Reading the interface between an antibody Fv and bacterial CutA

The surface this binder covered on CutA, a bacterial divalent-cation tolerance protein, consisted mainly of a charged stretch of helix and the loop following it, with a second helix at the edge. The binder was an antibody Fv, with a heavy chain (HC) and a light chain (LC). Everything here about structure and binding came from computation, and none of it was measured.

Target sequence: MSEEKPEKATIIVVCCTCPQEKAAELARFVIESQLAACVNILPEVRSIYRWNDKICDETESLLLIKTGQANYAELERSLRERHPYEVPEIVAIPIERGLPDYLQWVASCIGTDACAG

Starting binder: VH: DVQLQESGPSLVKPSQTLSLTCSVTGDSVSGLNWSWIRKFPGNRLEYMGYVDSSGDITYNPSLKSRISITRDTSKNQYYLDLNSVTTEDTATYYCANRFGTYWGQGTLVTVSA VL: DIVLTQSPATLSVTPGNSVSLSCRASQSVSFLLHWYQQKSHESPRLLIKYANQLESGIPSRFSGSGSGTDFTLSINSVETEDFGMYFCQQSNNDPRTFGGGTKLEIK

Predicted complex (target, then binder):
């Protein structure tokens, strides 16, 4: 249980599964739109779940999207519109601790600033 | 913001093909989920079909031999073709995203000899 | 095809009163039931998605409840701009289907 107030800037990881063929397209979209600083693509995950009273077993990709909590609502909306699934997995995980240099970099990439070299 | 606009003929003769265009502004037509819905006289709505963002298409089985939905990314448009129309195809036709958050204004198409 | 039966077909109400509109599915649609409003000469407008989630920009006097086969749209303190047609729509099974609608009119 943290004593810190939730209004501080928070960097999060957003997990989103998708068909393997959509992974690169979605990842590129969120980066180009400055909705995220970085996306890791885990190209092959096995998803086992119940849908319409059937056990489904699918091969998918998992996106790990690094962004700020302030971007989450727009990120979720944008992913939802572009996702082929009726009910896509889009969930946010707060980062309890991270390398300050990395978290600062993430924050710098998700505003209106260009991440120029 | 995303905006959708239907265009096409308002009158089509029986046995012809009804062709409608949905023009999309404010976002790209590729990589998104798009649908066609029609409203018959008497306020009955029918979901005609949709293309998901992977390019997979689902048609209402009642229309599957007559309906085609296609996209053109260079014009940022998607299309409805309905073959062999009858007077029972008279309706207001809407383009919309699959989740129903954006709709065109609707276009009335009358099928009459 | 999943048939959605809406009742009543017409509901007359004095502004300021509250109403409930029913949608019953011929088989379970889980939580994948959505509500639309359509006024004369306008396109449908999404009100409630996934049974109970209020769409952004929709007044909080609208709410949804239910799951499986029985769903309700509630309007607390009806306003004059609320009169029009209301449709439920399911997305659990293809083809996606709409209910026959409920007309909300001034008493």

Numbering runs sequentially along each chain, without an antibody numbering scheme. Each step was applied to the baseline, meaning the best design up to that point.

Step 1 combined HC S54N with LC Y50A+S91L. HC Ser54, in CDR-H2, only grazed the target. LC Tyr50, in CDR-L2, lay against target Arg80 and hydrogen-bonded to it and to Glu86, which LC Ser91 in CDR-L3 also bonded. The target was predicted to find this variant a far looser partner, and the baseline stood. No reliable pose emerged. Removing the hydroxyls around Glu86 may have hurt, but the three changes could not be separated.

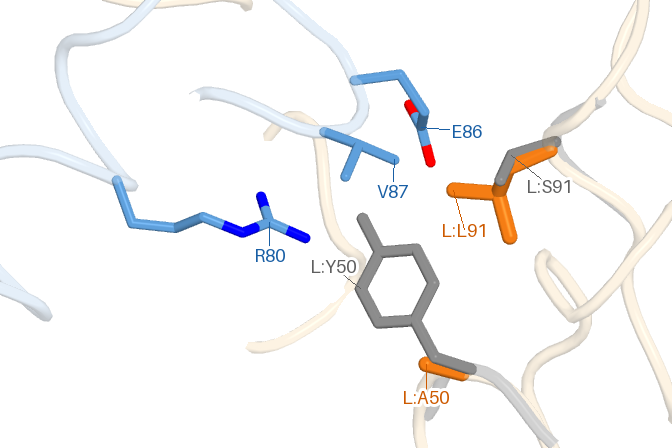
LC Y50A+S91L overlaid on the earlier pose near target Arg80, Glu86 and Val87, with old side chains gray, new ones orange and target residues blue. These views use one predicted model apiece and draw its polar contacts as dashes; the description keeps to bonds found in a majority of the models.

Step 2 was HC F99L with LC K49D. HC Phe99, in CDR-H3, rested on target Arg80 and Glu81, while framework residue LC Lys49 had no steady contact. Predicted affinity came out higher, and both changes were carried forward. Leu99 kept the same packing and Asp49 formed a salt bridge with Arg80. HC Arg98 also gained a salt bridge to Glu86, while LC Tyr50 lost its bond to Arg80. Swapping a positive charge for a negative one beside a target arginine plausibly helped, though neither change was tried alone.

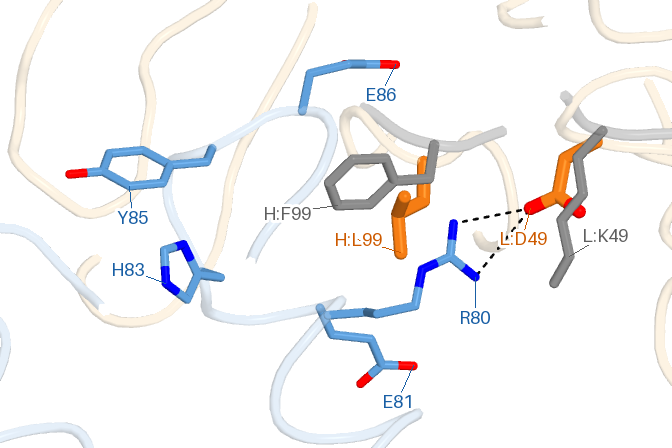
HC F99L and LC K49D beside target Arg80, Glu81 and Glu86.

Step 3 was HC D27E in CDR-H1, where the aspartate made a salt bridge with target Arg82 but also sat near the like charge of Glu81. Modelled binding strength seemed level with the baseline, which was retained. The longer glutamate had both the same attraction and the same repulsion, so the extra reach apparently bought little.

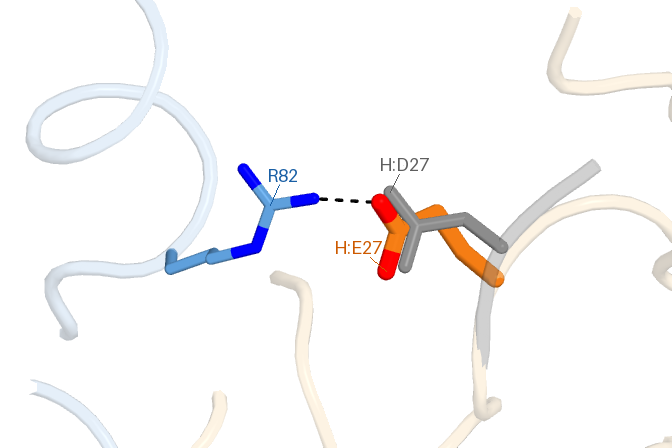
HC D27E beside target Arg82.

Step 4 was HC N33Y. This CDR-H1 asparagine hydrogen-bonded to the backbone of target Glu81 and His83, where the helix gives way to the loop. Against the baseline, the variant lost heavily on predicted affinity and was dropped. It could not be placed with confidence. A small amide can both donate and accept hydrogen bonds at short range, and a tyrosine ring probably could neither reproduce that geometry nor fit the space.

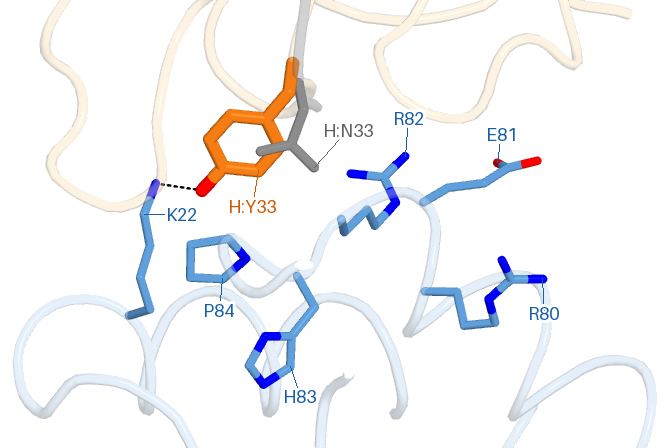
HC N33Y near target residues Arg80 through Pro84 and Lys22.

Step 5 paired HC S30E+N33L, both in CDR-H1. Ser30 just brushed target Lys22 and Glu25, and Asn33 made the backbone bonds described above. So edited, the binder was expected to bind far less strongly, and the baseline stayed. Again there was no dependable pose. Leucine is close to asparagine in size but has no polar side-chain atoms, which suggested that the hydrogen bonds mattered, although Glu30 may have contributed.

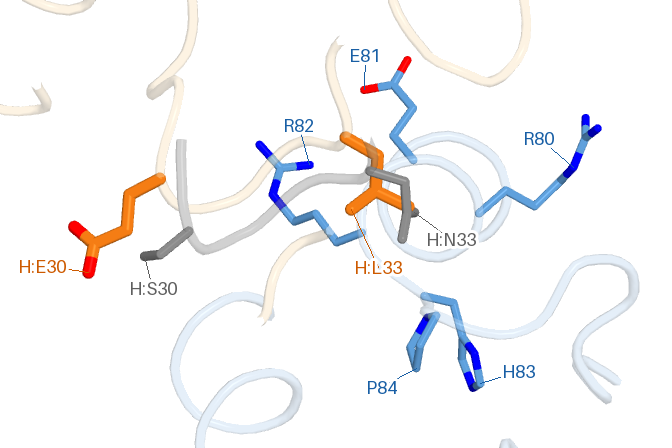
HC S30E+N33L, with target residues Arg80 through Pro84.

Step 6 was LC Y50E, replacing a tyrosine that by now bonded to the backbone of target Glu86. The target was predicted to hold this variant about as tightly as the baseline, so it was not adopted. Glu50 made a salt bridge with Arg80 in place of the backbone bond. This may have been an even trade, especially as LC Asp49 already supplied Arg80 with a counter-charge.

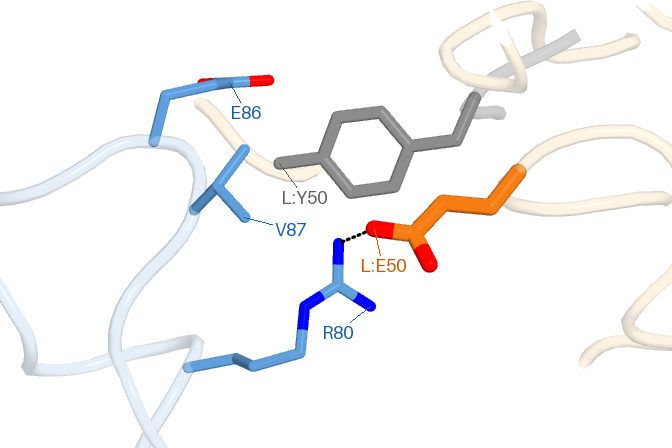
LC Y50E near target Arg80, Glu86 and Val87.

Step 7 was HC D52N, at a CDR-H2 aspartate that leaned on target Pro84. Computed affinity was similar, leaving the baseline in place. Asparagine leaned on the proline in the same way. The two side chains have nearly the same shape, so this contact seemed to depend little on charge.

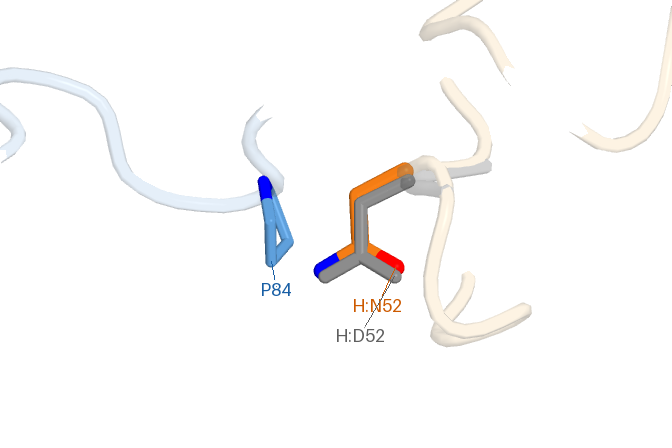
HC D52N against target Pro84.

Step 8 joined HC N33A to LC D49K. Asn33 bonded to the backbone of target Glu81 and His83, and Asp49 was paired with Arg80. Binding looked far weaker than the baseline's in the prediction, and neither change was kept. No convincing pose was found. The starting design had docked with lysine at LC 49, so suspicion fell mostly on Ala33, which cannot make the side-chain bonds, though losing the salt bridge probably added to the cost.

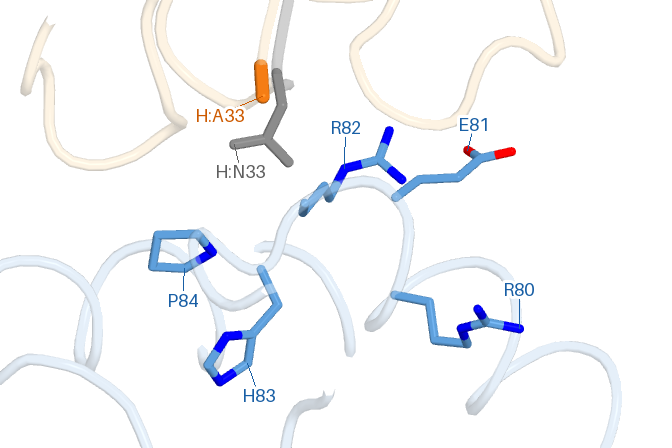
HC N33A near target residues Arg80 through Pro84.

Step 9 was HC R98E with LC D49N. Arg98, in CDR-H3, bonded to the backbone of target Pro84 and Tyr85 and formed a salt bridge with Glu86, while Asp49 bridged to Arg80. The variant trailed the baseline by a wide margin in predicted affinity and was set aside. It gave no trustworthy pose. Glutamate cannot donate to backbone carbonyls and would be expected to repel Glu86, but Asn49 gave up a charge pair at the same time, so the blame could not be divided.

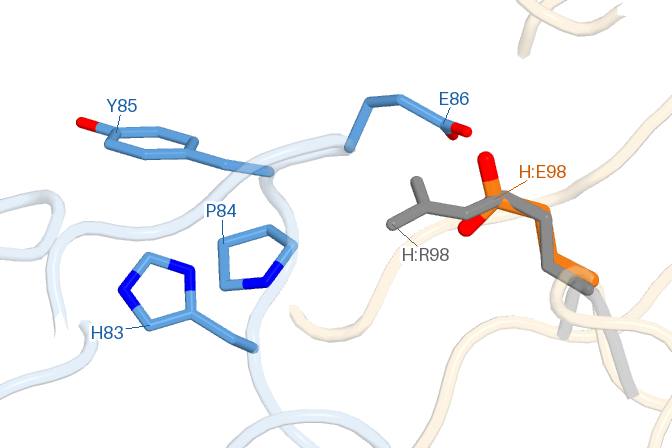
HC R98E overlaid on the earlier pose beside target His83, Pro84, Tyr85 and Glu86.

Step 10 was LC Y50R, again replacing the tyrosine bonded to the backbone of target Glu86. With this change the binder was predicted to bind more strongly, and it became the baseline. Arg50 packed against target Arg80 despite their like charges. Elsewhere, LC Leu32 came off Trp51, and HC Asp27 no longer sat close to Glu81. The contacts did not clearly explain the gain. Arginines can stack their flat guanidinium groups, and neighboring LC Asp49 may have softened the repulsion, but that was only an inference.

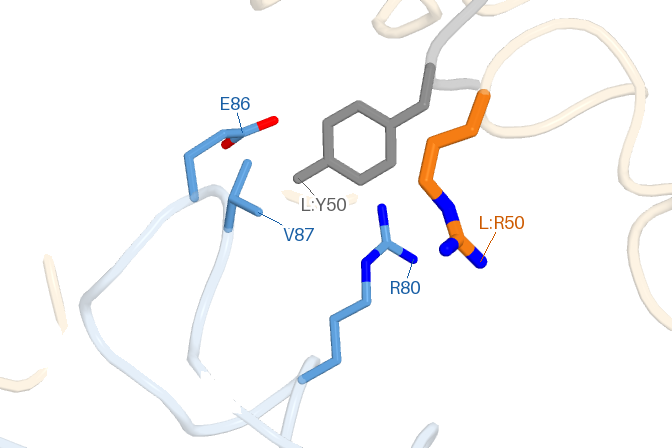
LC Y50R near target Arg80, Glu86 and Val87.

Step 11 tried HC D27E on this new baseline, where the aspartate still paired with target Arg82. The target was expected to find it an essentially unchanged partner, and the baseline remained. Glutamate preserved the salt bridge, suggesting once more that either acid could serve.

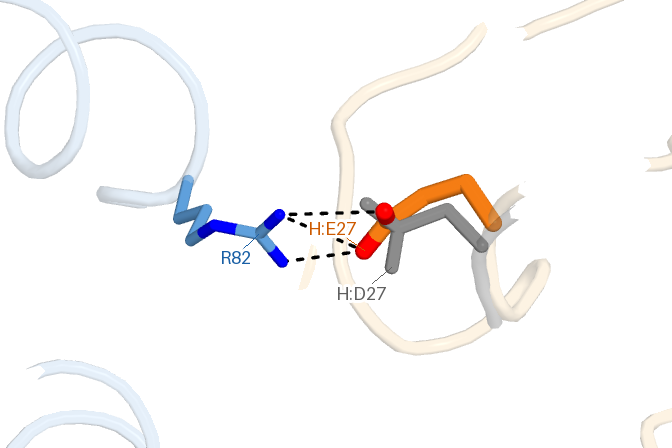
HC D27E and target Arg82.

Step 12 was LC S30N, at a CDR-L1 serine with no lasting target contact. Predicted affinity was similar to the baseline's, and the change was not taken up. Asparagine made no steady contact either, as might be expected of a mild polar swap away from the interface.

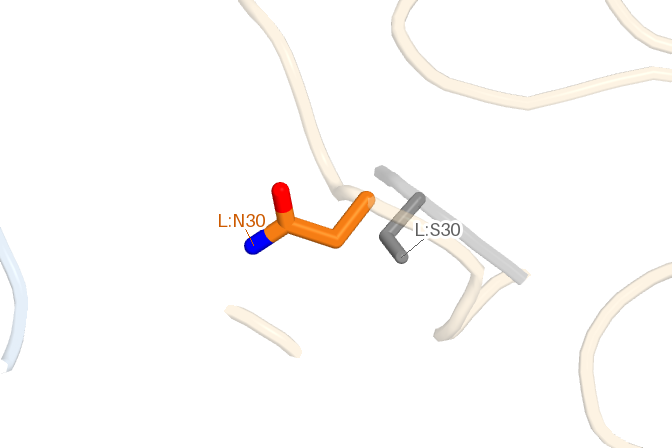
LC S30N, with no target residue near enough to draw.

Step 13 combined HC R98K+L99F with LC R50Y. Arg98 bonded to the backbone of target His83, Pro84 and Tyr85 and bridged to Glu86. Leu99 lay on Arg80 and Glu81, and Arg50 on Arg80. Modelled binding strength fell far below the baseline, which was kept. Phe99 packed as leucine had, and Tyr50 regained its bonds to Arg80 and Glu86, but Lys98 held only the Pro84 backbone bond. Lysine's single amino group probably could not span the loop as arginine's broad guanidinium did. The other two changes reversed parts of earlier gains, however, so lysine was not necessarily the whole cause.

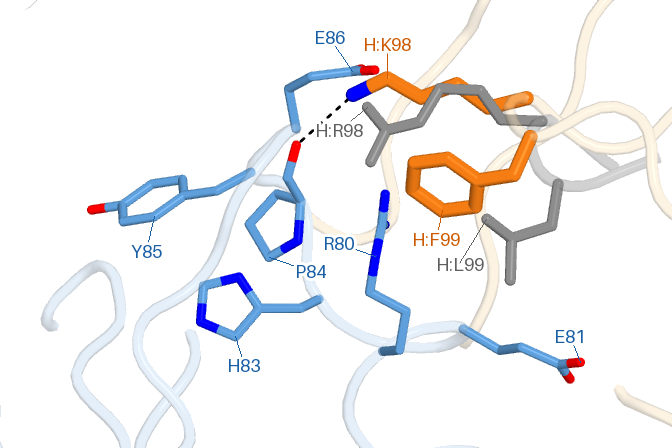
HC R98K+L99F near target Arg80, Glu81 and loop residues His83 through Glu86.

Step 14 was HC D27E+G31A with LC S30N. Asp27 paired with target Arg82, Gly31 in CDR-H1 skimmed Lys22, Glu25 and Arg82, and LC Ser30 made no steady contact. The variant beat the baseline on predicted affinity, and all three changes were carried forward. Their contacts stayed as before, and HC Arg98 lost its bond to the His83 backbone, so the contacts offered no explanation. Since D27E and S30N had each been neutral alone, Ala31 was a reasonable suspect, perhaps by making the loop less flexible. It was never tested alone, and a combined effect remained possible.

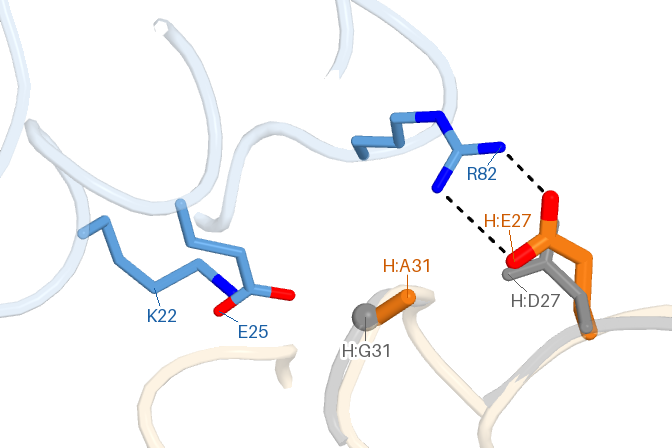
HC D27E+G31A near target Lys22, Glu25 and Arg82.

Step 15 was HC L32D+S53G+L99Y. Leu32, in CDR-H1, packed on target Glu81 and Arg82, Ser53 in CDR-H2 bonded to the Arg82 backbone, and Leu99 packed on Arg80 and Glu81. This version was expected to bind far less strongly and was discarded. No pose could be assigned with confidence. Asp32 would have put a negative charge against Glu81, Gly53 removed a hydroxyl, and Tyr99 added bulk and polarity. Any of these could have been responsible.

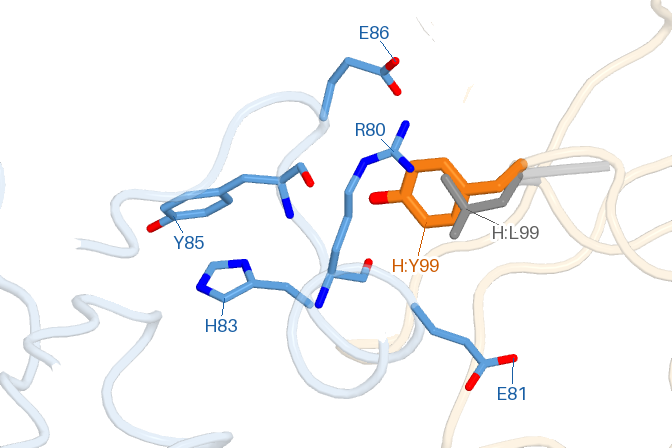
HC L99Y overlaid on the earlier pose near target Arg80, Glu81 and Glu86.

Step 16 was LC R96P, at a CDR-L3 arginine that formed a salt bridge with target Glu86. The target was predicted to hold it about equally well, so the baseline did not move. Proline made no steady contact. The bridge was apparently dispensable, perhaps because HC Arg98 and LC Ser91 still served Glu86.

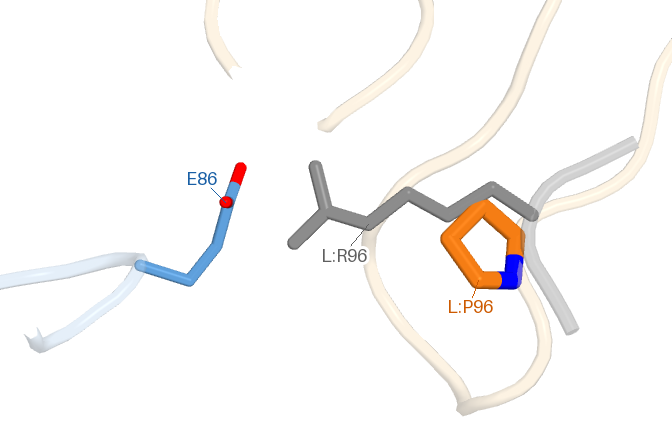
LC R96P beside target Glu86.

Step 17 paired HC S54I with LC S91E. Ser54 by now bonded to target Glu21 and touched Pro84, while Ser91 bonded to Glu86. Computed affinity was lower, and the baseline was retained. Ile54 packed on Pro19, Glu21, Lys22 and Pro84 but made no hydrogen bond, and Glu91 scarcely reached Arg80 or Glu86. Target Glu86 gained a bond from HC Tyr50, but lost its bridge to HC Arg98 and ended up near LC Asp94. Crowding acids around Glu86 was a plausible cause, though the isoleucine could not be cleared.

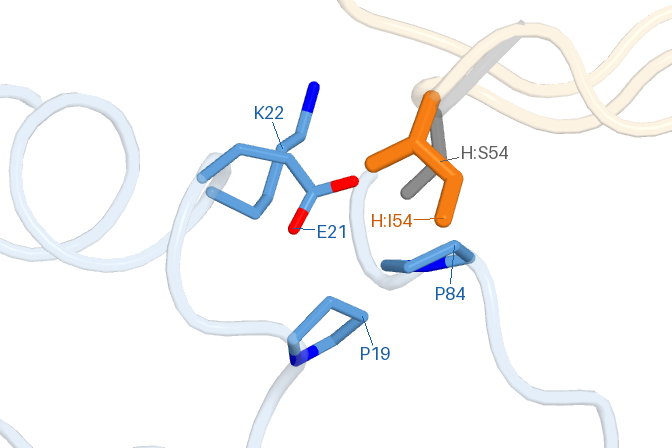
HC S54I near target Pro19, Glu21, Lys22 and Pro84.

Step 18 was HC S30R, where the serine's backbone bonded to target Lys22. Predicted binding strength seemed level with the baseline, and the change was not kept. Arginine made a salt bridge with Glu25 instead. A charge pair at the rim competes with water, which may be why it was worth no more than the bond it replaced.

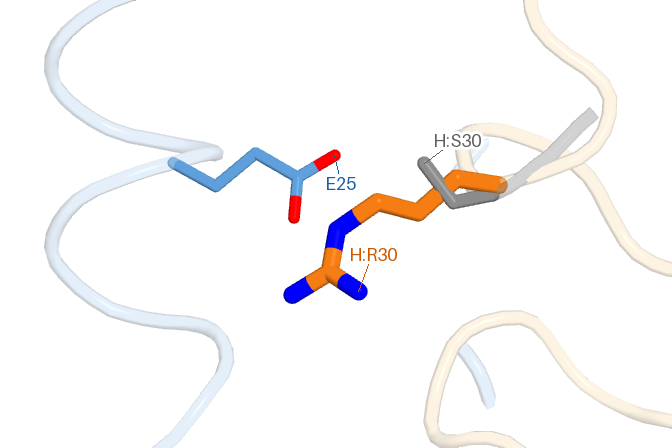
HC S30R beside target Glu25.

The best design overall was the one from step 14, carrying HC D27E+G31A+F99L and LC S30N+K49D+Y50R. It had a confidently modelled interface and was predicted to bind far better than the start.

Final binder: VH: DVQLQESGPSLVKPSQTLSLTCSVTGESVSALNWSWIRKFPGNRLEYMGYVDSSGDITYNPSLKSRISITRDTSKNQYYLDLNSVTTEDTATYYCANRLGTYWGQGTLVTVSA VL: DIVLTQSPATLSVTPGNSVSLSCRASQSVNFLLHWYQQKSHESPRLLIDRANQLESGIPSRFSGSGSGTDFTLSINSVETEDFGMYFCQQSNNDPRTFGGGTKLEIK

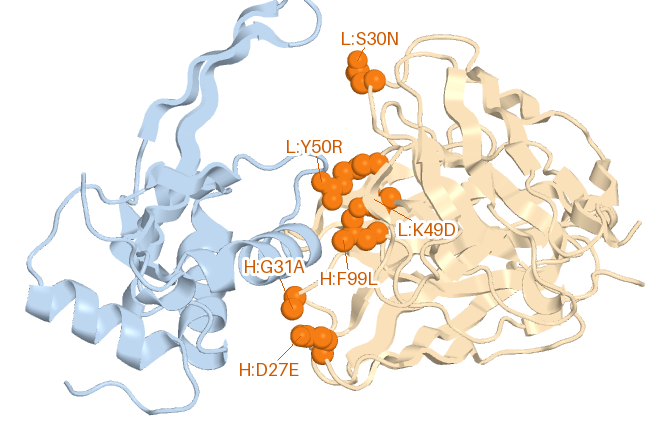
The final complex, with the target pale blue, the binder pale orange and side chains that differ from the start as orange spheres.

For this target, the predictions favored a binder that gripped the run from Arg80 to Glu86, backbone included. That meant asparagine at HC 33 for the backbone of Glu81 and His83, and arginine at HC 98 for the backbone of Pro84 and Tyr85 and the charge of Glu86. Every variant replacing either fared far worse, although only N33Y was tested alone. Around target Arg80, the favored arrangement was an acid at LC 49, leucine at HC 99 and arginine at LC 50, the last preferred over tyrosine despite its charge. Either acid at HC 27 suited Arg82. The best design also kept HC Leu32 and Tyr102 against the helix, and small hydroxyl side chains at HC 53, HC 54 and LC 91, though their individual worth was not established.

The predictions argued against bulky or nonpolar replacements at HC 33 and, more tentatively, against lysine at HC 98 or new acids facing Glu81 and Glu86. HC 30, HC 52, LC 30 and LC 96 tolerated the single changes tried. They also gave little reason to chase salt bridges for their own sake, since adding one to Glu25 or removing one from Glu86 left expected affinity about where it was.